# A minibinder against an AbrB/MazE/SpoVT family protein

The target was an AbrB/MazE/SpoVT family DNA-binding domain-containing protein from Thermoprotei.

Target sequence: MKQKVLKEKRIRIRYSSAKPGQILINPSLAKELGIGEKAEIVVAGKKKFVFSVVLEDSVPSNAVYANTDFMKENGVADNSIATLRSA

Starting binder sequence: SNEEIIEMIIQYYQAAYRADKKYQKELVQMLSAEELDELERKFLAMLKENDLSDDKDGQALLREIRKVRARR

In silico complex, binder last:
């Protein structure tokens, strides 16, 4: 019997013009992680954010794009490492 | 197989939010010297490919792999 497959990945959060409640995710990454309409981001191992997903081909598959002002207000620096999973 | 164990260790790093770090360390202990060398190569390649080379959790796992390897 196979071990439970974990569907999370470490990615970089990049500042962008995306709307504050949205996160832009590469379609291939979303498919890999089973992400639909919502995604969870965990920064520093304890903070959790939930975003509405916008699929965008131009986003690198090792990153997600989030609103600049929103992330700054929440103390998340550009290029921060976080874990990404379906919500 | 032992190749599957290497991939599982790397997957557990990627899912560290939920992963049991004790179990990950146990998996590393199961590997031979040659398998630990392969794990180190694959893990370093994954960190570079995903721009994670400065991740503290990744560096901690590298130190663990190297520590176990040195004792073989």
């Amino acid at each position: 019997m196979k071990q439970k497959v974990l569907k999370e990945k470490r990615i970089r959060i990049r500042y962008s013009s995306a709307k504050p409640g949205q996160i832009l995710i590469n379609p291939s990454l979303a498919k890999e992680l089973g992400i639909g309409e919502k995604a969870e981001i965990v920064v520093a191992g304890k903070k959790k954010f939930v975003f509405s997903v916008v699929l965008e081909d131009s986003v690198p598959s090792n990153a997600v794009y989030a609103n600049t002002d929103f992330m700054k207000e929440n103390g998340v620096a550009d290029n921060s490492i976080a874990t990404l999973r379906s919500a | 197989s032992n190749e599957e164990i290497i991939e599982m260790i790397i997957q557990y790093y990627q899912a560290a939010y939920r992963a049991d770090k004790k179990y990950q360390k146990e998996l590393v202990q199961m590997l031979s010297a040659e398998e630990l060398d392969e794990l180190e190569r694959k893990f370093l390649a994954m960190l570079k490919e995903n721009d994670l080379s400065d991740d503290k959790d990744g560096q901690a796992l590298l130190r663990e792999i190297r520590k176990v390897r040195a004792r073989r």

All structures and binding outcomes described here were predicted by computation, and none was measured.

## The first helix and the residues beyond it

The first round made the replacement A15K in a binder loop, where alanine packed against target E8. With lysine there, the predicted result was a loss of binding. The variant had no reliable pose, so contacts could not explain why a positive charge beside a glutamate failed to help.

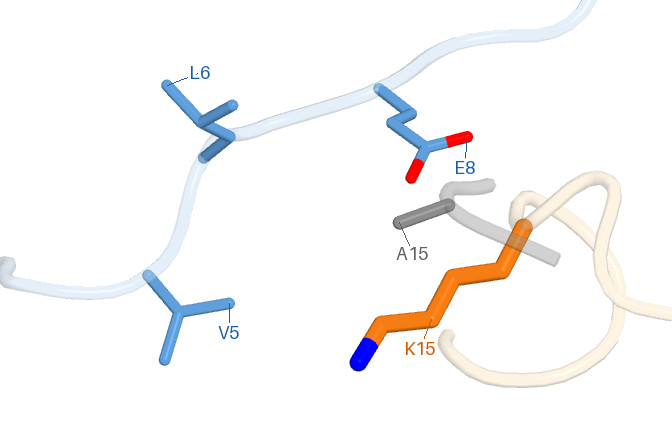
A15K near target V5, L6 and E8, with the old side chain gray, the new one orange and target residues blue. Throughout, dashed lines are the polar contacts of just the one model drawn; only those that persist from model to model count as bonds in the text.

Y12F removed the hydroxyl from a tyrosine in the binder's first helix that had no steady contact with the target. The computed reading was probably no real difference in affinity. Phenylalanine was equally unengaged, suggesting that the hydroxyl contributed little to the interface. The tyrosine was kept.

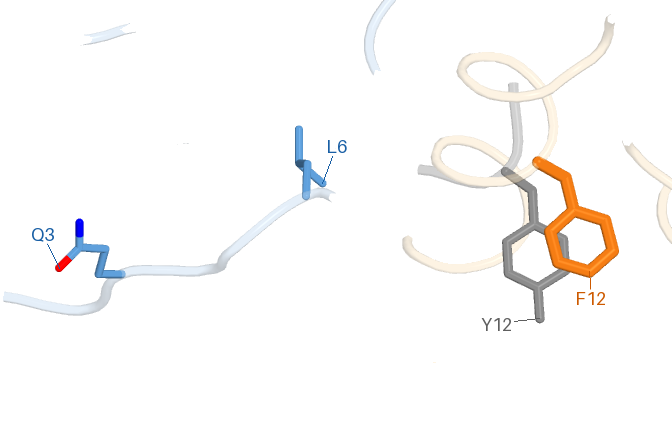
Y12F, shown with target Q3 and L6.

Y23I exchanged another tyrosine without a lasting target contact, this one in the second helix, for a branched aliphatic residue. In predicted standing, it about matched the working design. Isoleucine found no partner either, as expected of a position outside the interface, and was not adopted.

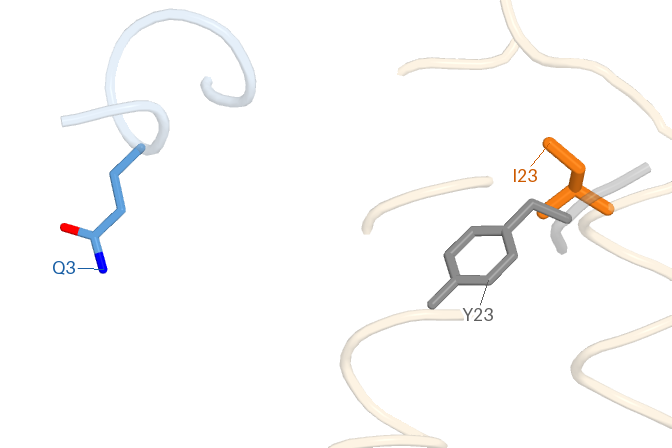
Y23I, shown with target Q3.

Q14K/A15Q altered the end of the first helix. Binder Q14 lay against target K9 and hydrogen-bonded to the backbone of target R10, while binder A15 rested on target E8. Taking on both brought a large loss of modelled binding, and no dependable pose emerged. Losing the glutamine's hydrogen bond was a plausible cause, although the two replacements were not separated.

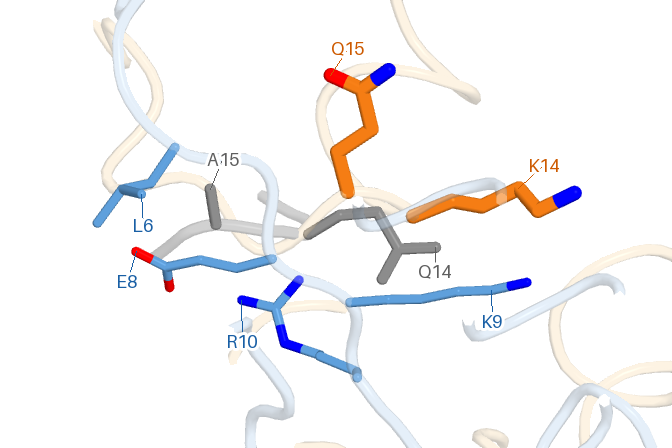
Q14K/A15Q beside target L6, E8, K9 and R10.

R18N replaced a binder loop arginine that pressed against target R85, holding two positive charges close together. The prediction read as a probable gain in affinity. Asparagine formed a hydrogen bond to target R10, so the benefit likely came from trading repulsion for a neutral polar contact. R18N entered the working design.

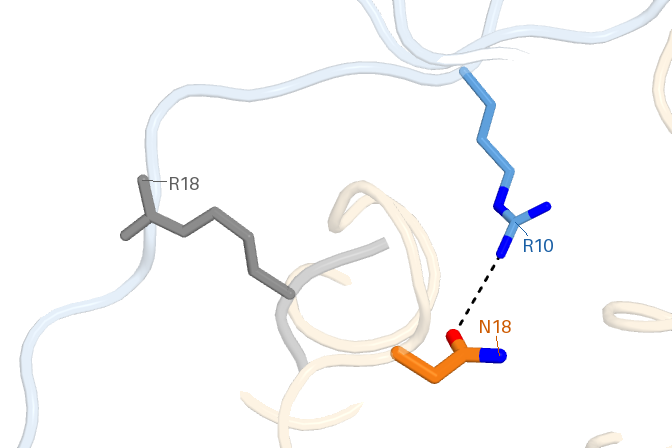
R18N, shown with target R10.

A15H put an imidazole ring where the binder's alanine now only grazed target E8, R10 and T83. Set against the working design, it was predicted to underperform. The variant could not be placed with confidence. The ring may have suited this spot poorly, but no contacts were available to confirm that.

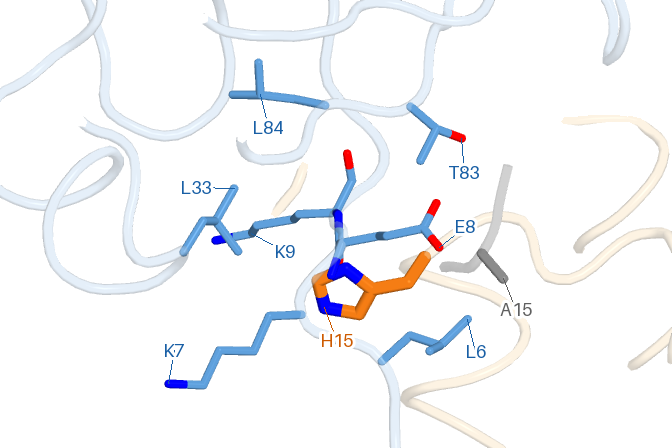
A15H among target residues including E8, K9 and T83.

Q14L substituted a hydrocarbon for the binder amide that lay along target K9 and bonded to the backbone of target R10. The computed result was a severe loss of binding, with no trustworthy pose. Leucine offers similar bulk but no side-chain hydrogen bond, which suggested that packing alone was insufficient here.

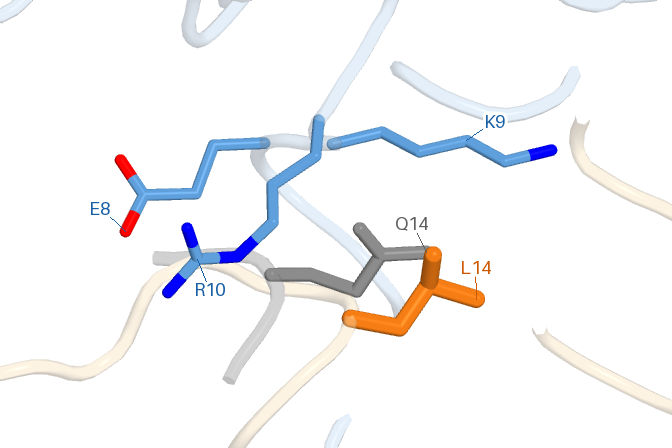
Q14L beside target E8, K9 and R10.

## The two loops at the target's strands

A16L/D55L changed both of the binder's contacting loops. A16 made a backbone hydrogen bond to target E8 and nestled against target V42 and T83; D55 formed a salt bridge with target R10 and touched target I81. The likely effect, by prediction, was a steep fall in affinity. No pose was well defined. Crowding at binder position 16, loss of the charge at 55, or both could have been responsible.

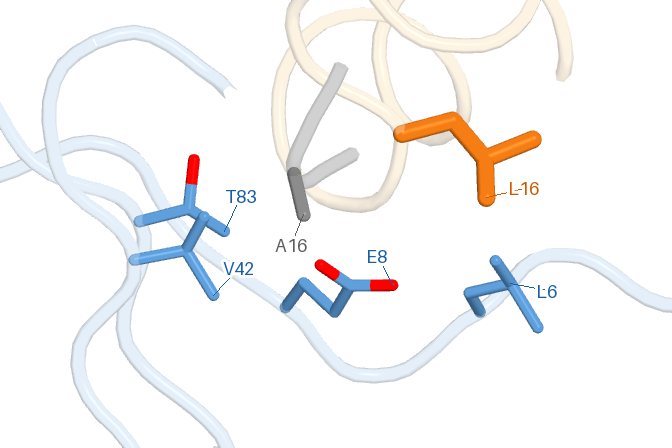
A16L beside target L6, E8, V42 and T83.

A16N changed that alanine alone, placing a polar amide where a methyl had met target V42 and T83. Its predicted standing was below the working design. The pose shifted, and asparagine only brushed target E8, R10 and T83. Binder Q14 exchanged its earlier bond to target R10 for one between the two backbones, and binder N50 lost its hydrogen bond to target K9. The amide seemed a poor match for a small, largely nonpolar patch.

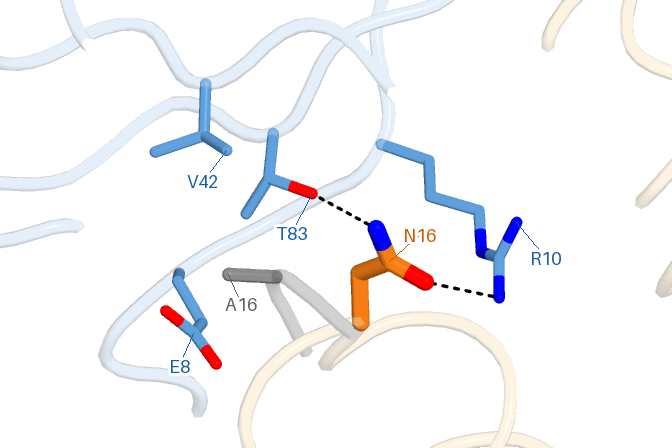
A16N beside target E8, R10, V42 and T83.

A16V offered the same patch, target V42 and T83, a branched nonpolar side chain. Adopting it led to weaker modelled binding. Valine preserved the backbone bond to target E8 but leaned on target R10 and T83, leaving V42. Binder Y17 gained contacts with target E8 and E40, without making up the difference. Shape apparently mattered at position 16 as well as hydrophobicity.

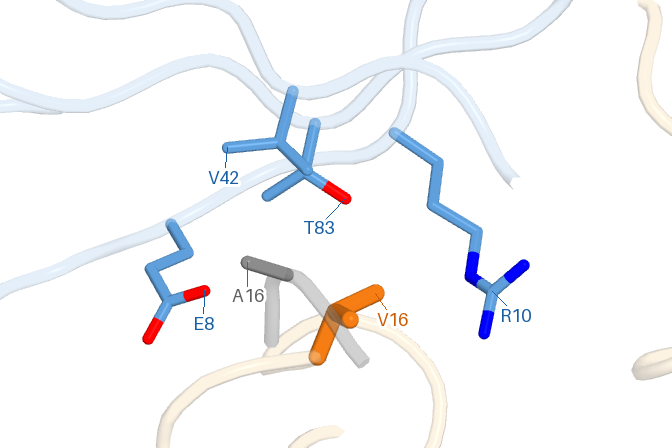
A16V beside target E8, R10, V42 and T83.

Q14Y/D54Y introduced two tyrosines, replacing the glutamine bonded to the backbone of target R10 and an aspartate paired with target R12. The computed reading was probably a major loss of affinity. The binder had no credible placement. Two polar interactions were presumably at stake, but this round could not apportion the damage.

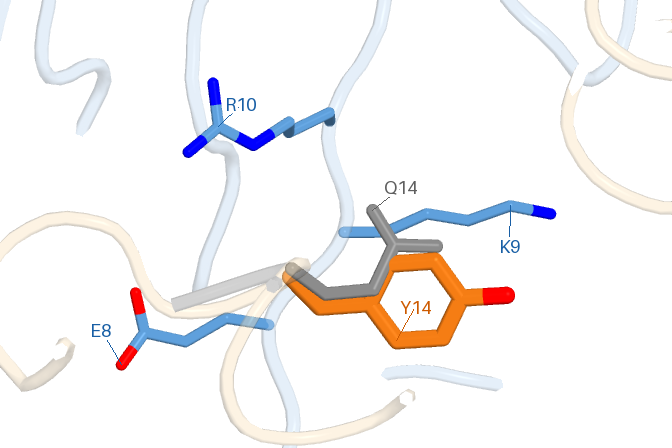
Q14Y beside target E8, K9 and R10.

Q14T kept a polar group at the binder position that met target K9 and R10, but on a shorter side chain. In the predicted ranking it fell far behind the working design, and its pose was uncertain. Considered alongside leucine, threonine suggested that this position needed both the reach and the hydrogen-bonding amide of glutamine.

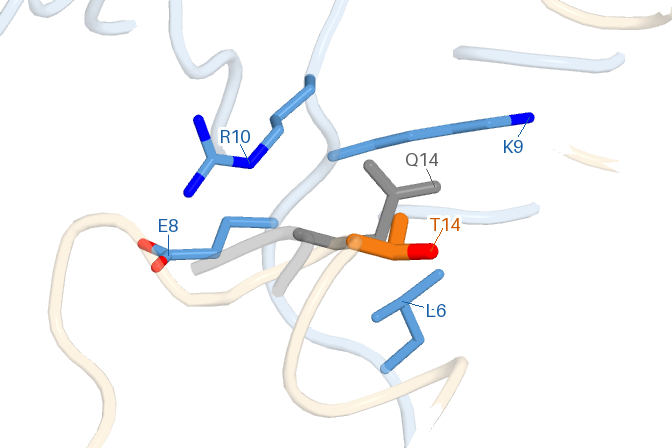
Q14T beside target L6, E8, K9 and R10.

D54Y was then tried alone, removing a binder carboxylate that formed a salt bridge with target R12. The expected result was a loss of binding. Tyrosine made no steady contact, and binder A16 came away from target V42, although binder N18 and N50 picked up target E8 and N62, respectively. The missing charge pair was the likely cost. The greater loss with Q14Y/D54Y implied that Q14Y had added harm of its own.

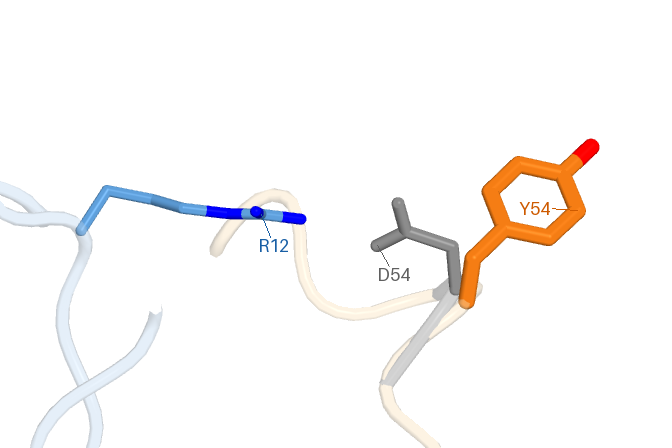
D54Y, shown with target R12.

Y13Q/Y17R removed two aromatic rings from the binder. Y13 lay against target R10 and also held it through a backbone hydrogen bond, while Y17 rested on target G45. The prediction pointed to much lower affinity, with no settled pose. Lost ring packing, or an added positive charge near a basic surface, might have explained it; neither replacement was tested alone.

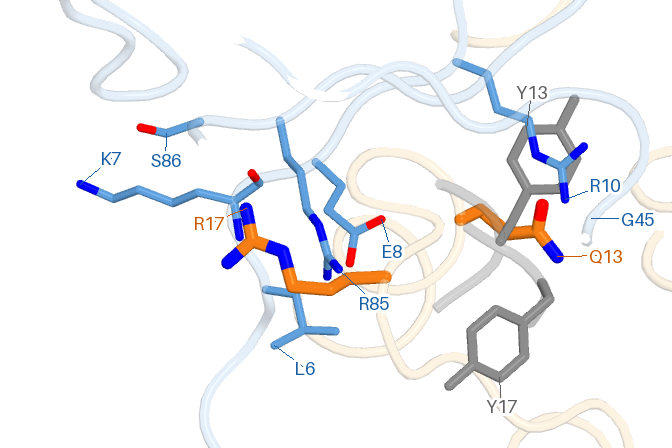
Y13Q/Y17R among target residues including E8, R10, G45 and R85.

A16G/E49D shortened two binder side chains: the alanine against target V42 and T83, and a third-helix glutamate that scarcely reached target N62. The pair stood roughly level with the working design in predicted binding and was not kept. Glycine only skimmed target R10 and T83, and aspartate remained marginal at target N62. New contacts from binder Y17 to target A44 and binder N18 to target E8 may have offset the missing methyl.

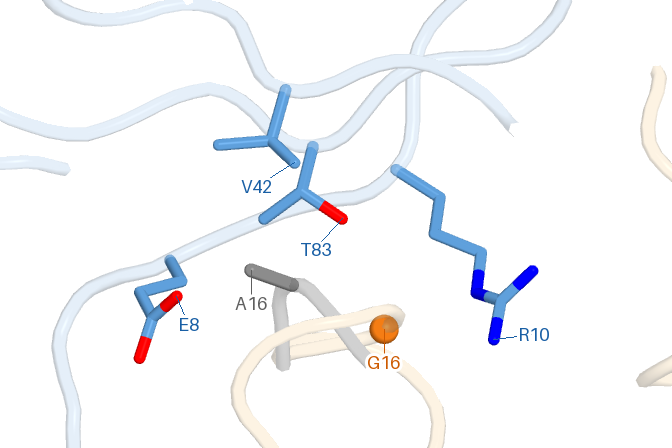
A16G beside target E8, R10, V42 and T83.

## Side chains and backbone shape within the loops

A15K/K21R replaced the binder alanine that lightly touched target E8, R10 and T83, together with a loop lysine that had no steady partner. With both in place, computed binding improved. Binder K15 packed against target E8, a plausible source of the gain, while binder R21 made no lasting contact. Yet A15K alone had fared worse before R18N was present, so its effect may have depended on N18, R21 or both. The two replacements were carried forward together.

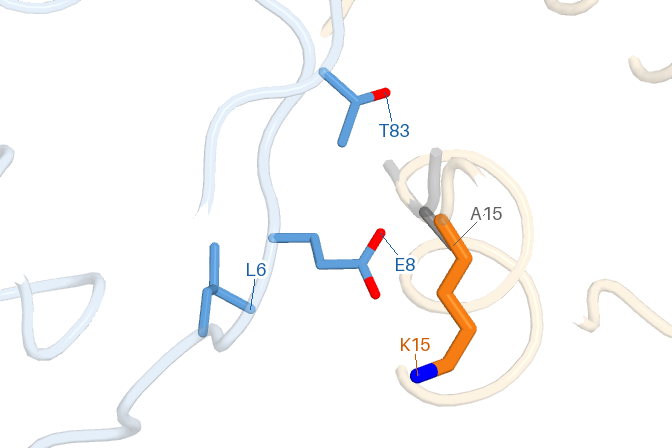
A15K beside target L6, E8 and T83.

L52P put proline in place of the binder leucine that lay across target R10 and I81. The modelled verdict was probably a sharp drop in affinity. No reliable complex was obtained. Proline likely lacked the reach to reproduce leucine's packing, and may also have distorted the loop carrying the binder's neighbouring aspartates.

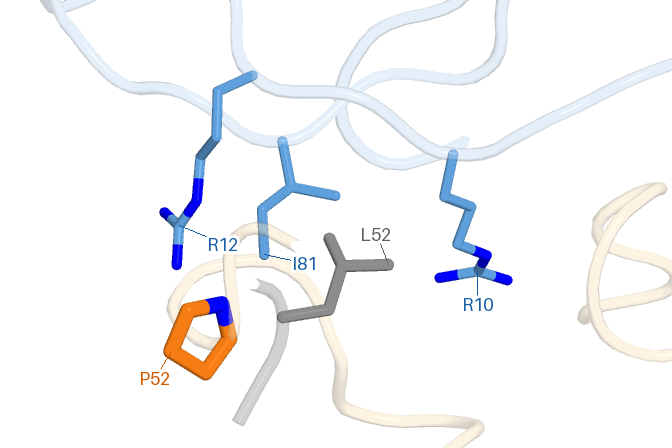
L52P beside target R10, R12 and I81.

A16P brought proline to the other loop, where alanine touched target V42 and T83 and bonded through its backbone to target E8. Against the working design, it was predicted to perform far better, and it was retained. Proline kept both packing partners, though it lacked the backbone NH for that hydrogen bond. Binder Q14 gained packing against target E8, while binder K15 lost its own there and gained a backbone hydrogen bond to target R10. The compact ring probably fitted the patch while holding the loop in a favorable shape.

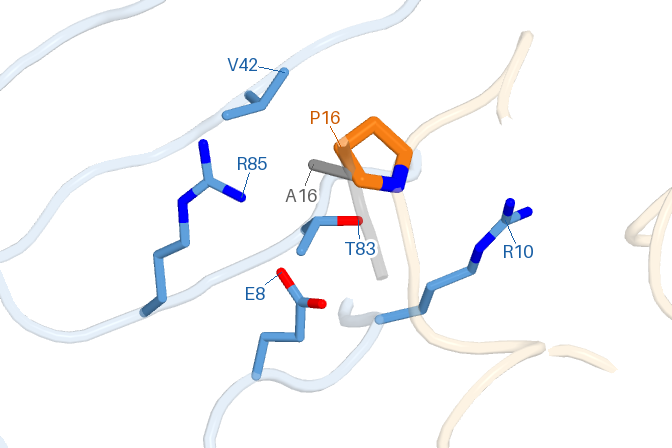
A16P beside target E8, R10, V42, T83 and R85.

D55S placed a small neutral residue where the binder's aspartate paired with target R10 and touched target I81. The predicted consequence was a large loss of binding, and the pose became indeterminate. A hydroxyl apparently could not stand in for the salt bridge, consistent with the earlier result for A16L/D55L.

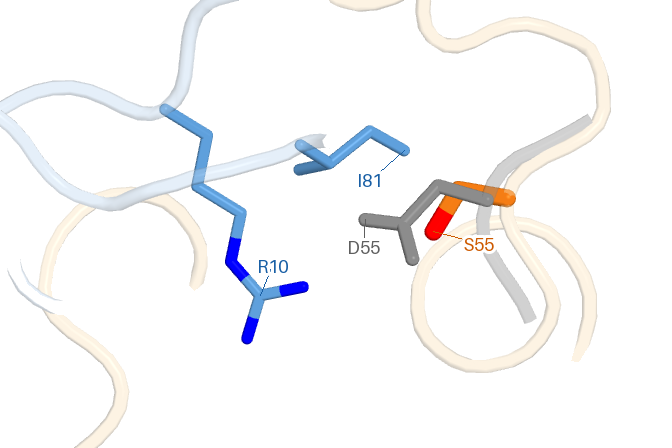
D55S beside target R10 and I81.

## The interface as a whole

The best design carried A15K/A16P/R18N/K21R. It was predicted to bind far better than the starting binder, with a confidently modelled interface.

Final binder sequence: SNEEIIEMIIQYYQKPYNADRKYQKELVQMLSAEELDELERKFLAMLKENDLSDDKDGQALLREIRKVRARR

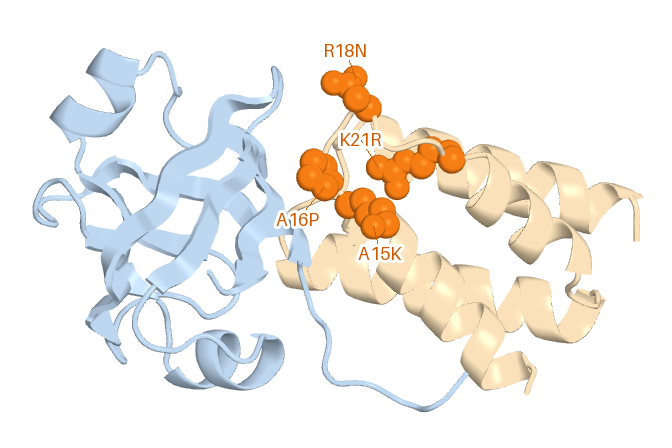
The whole final complex, with the target pale blue, the binder pale orange and side chains that differ from the start as orange spheres.

The predictions favored a binder organized around target R10 and R12. Binder D55 and D57 formed salt bridges with the first arginine, and D51 and D54 with the second. The binder's aromatic Y13 and aliphatic L52 also packed against target R10, with L52 extending to target I81. Among these residues, only L52, D54 and D55 were tested singly. Binder position 14 favored glutamine, whose amide reached the target backbone; every variant lacking it was predicted to be far worse.

In the adjoining binder loop, the predictions favored proline at 16 against target V42 and T83, and neutral asparagine at 18. Lysine at 15, which formed a salt bridge with target E8 in the final model, was supported only in the company of binder N18 and R21. The replacements tried at binder positions 12 and 23 made little computed difference. The predictions argued against an arginine beside target R85, valine or asparagine at binder position 16, proline at 52, and removal of the negative charge at 54 or 55.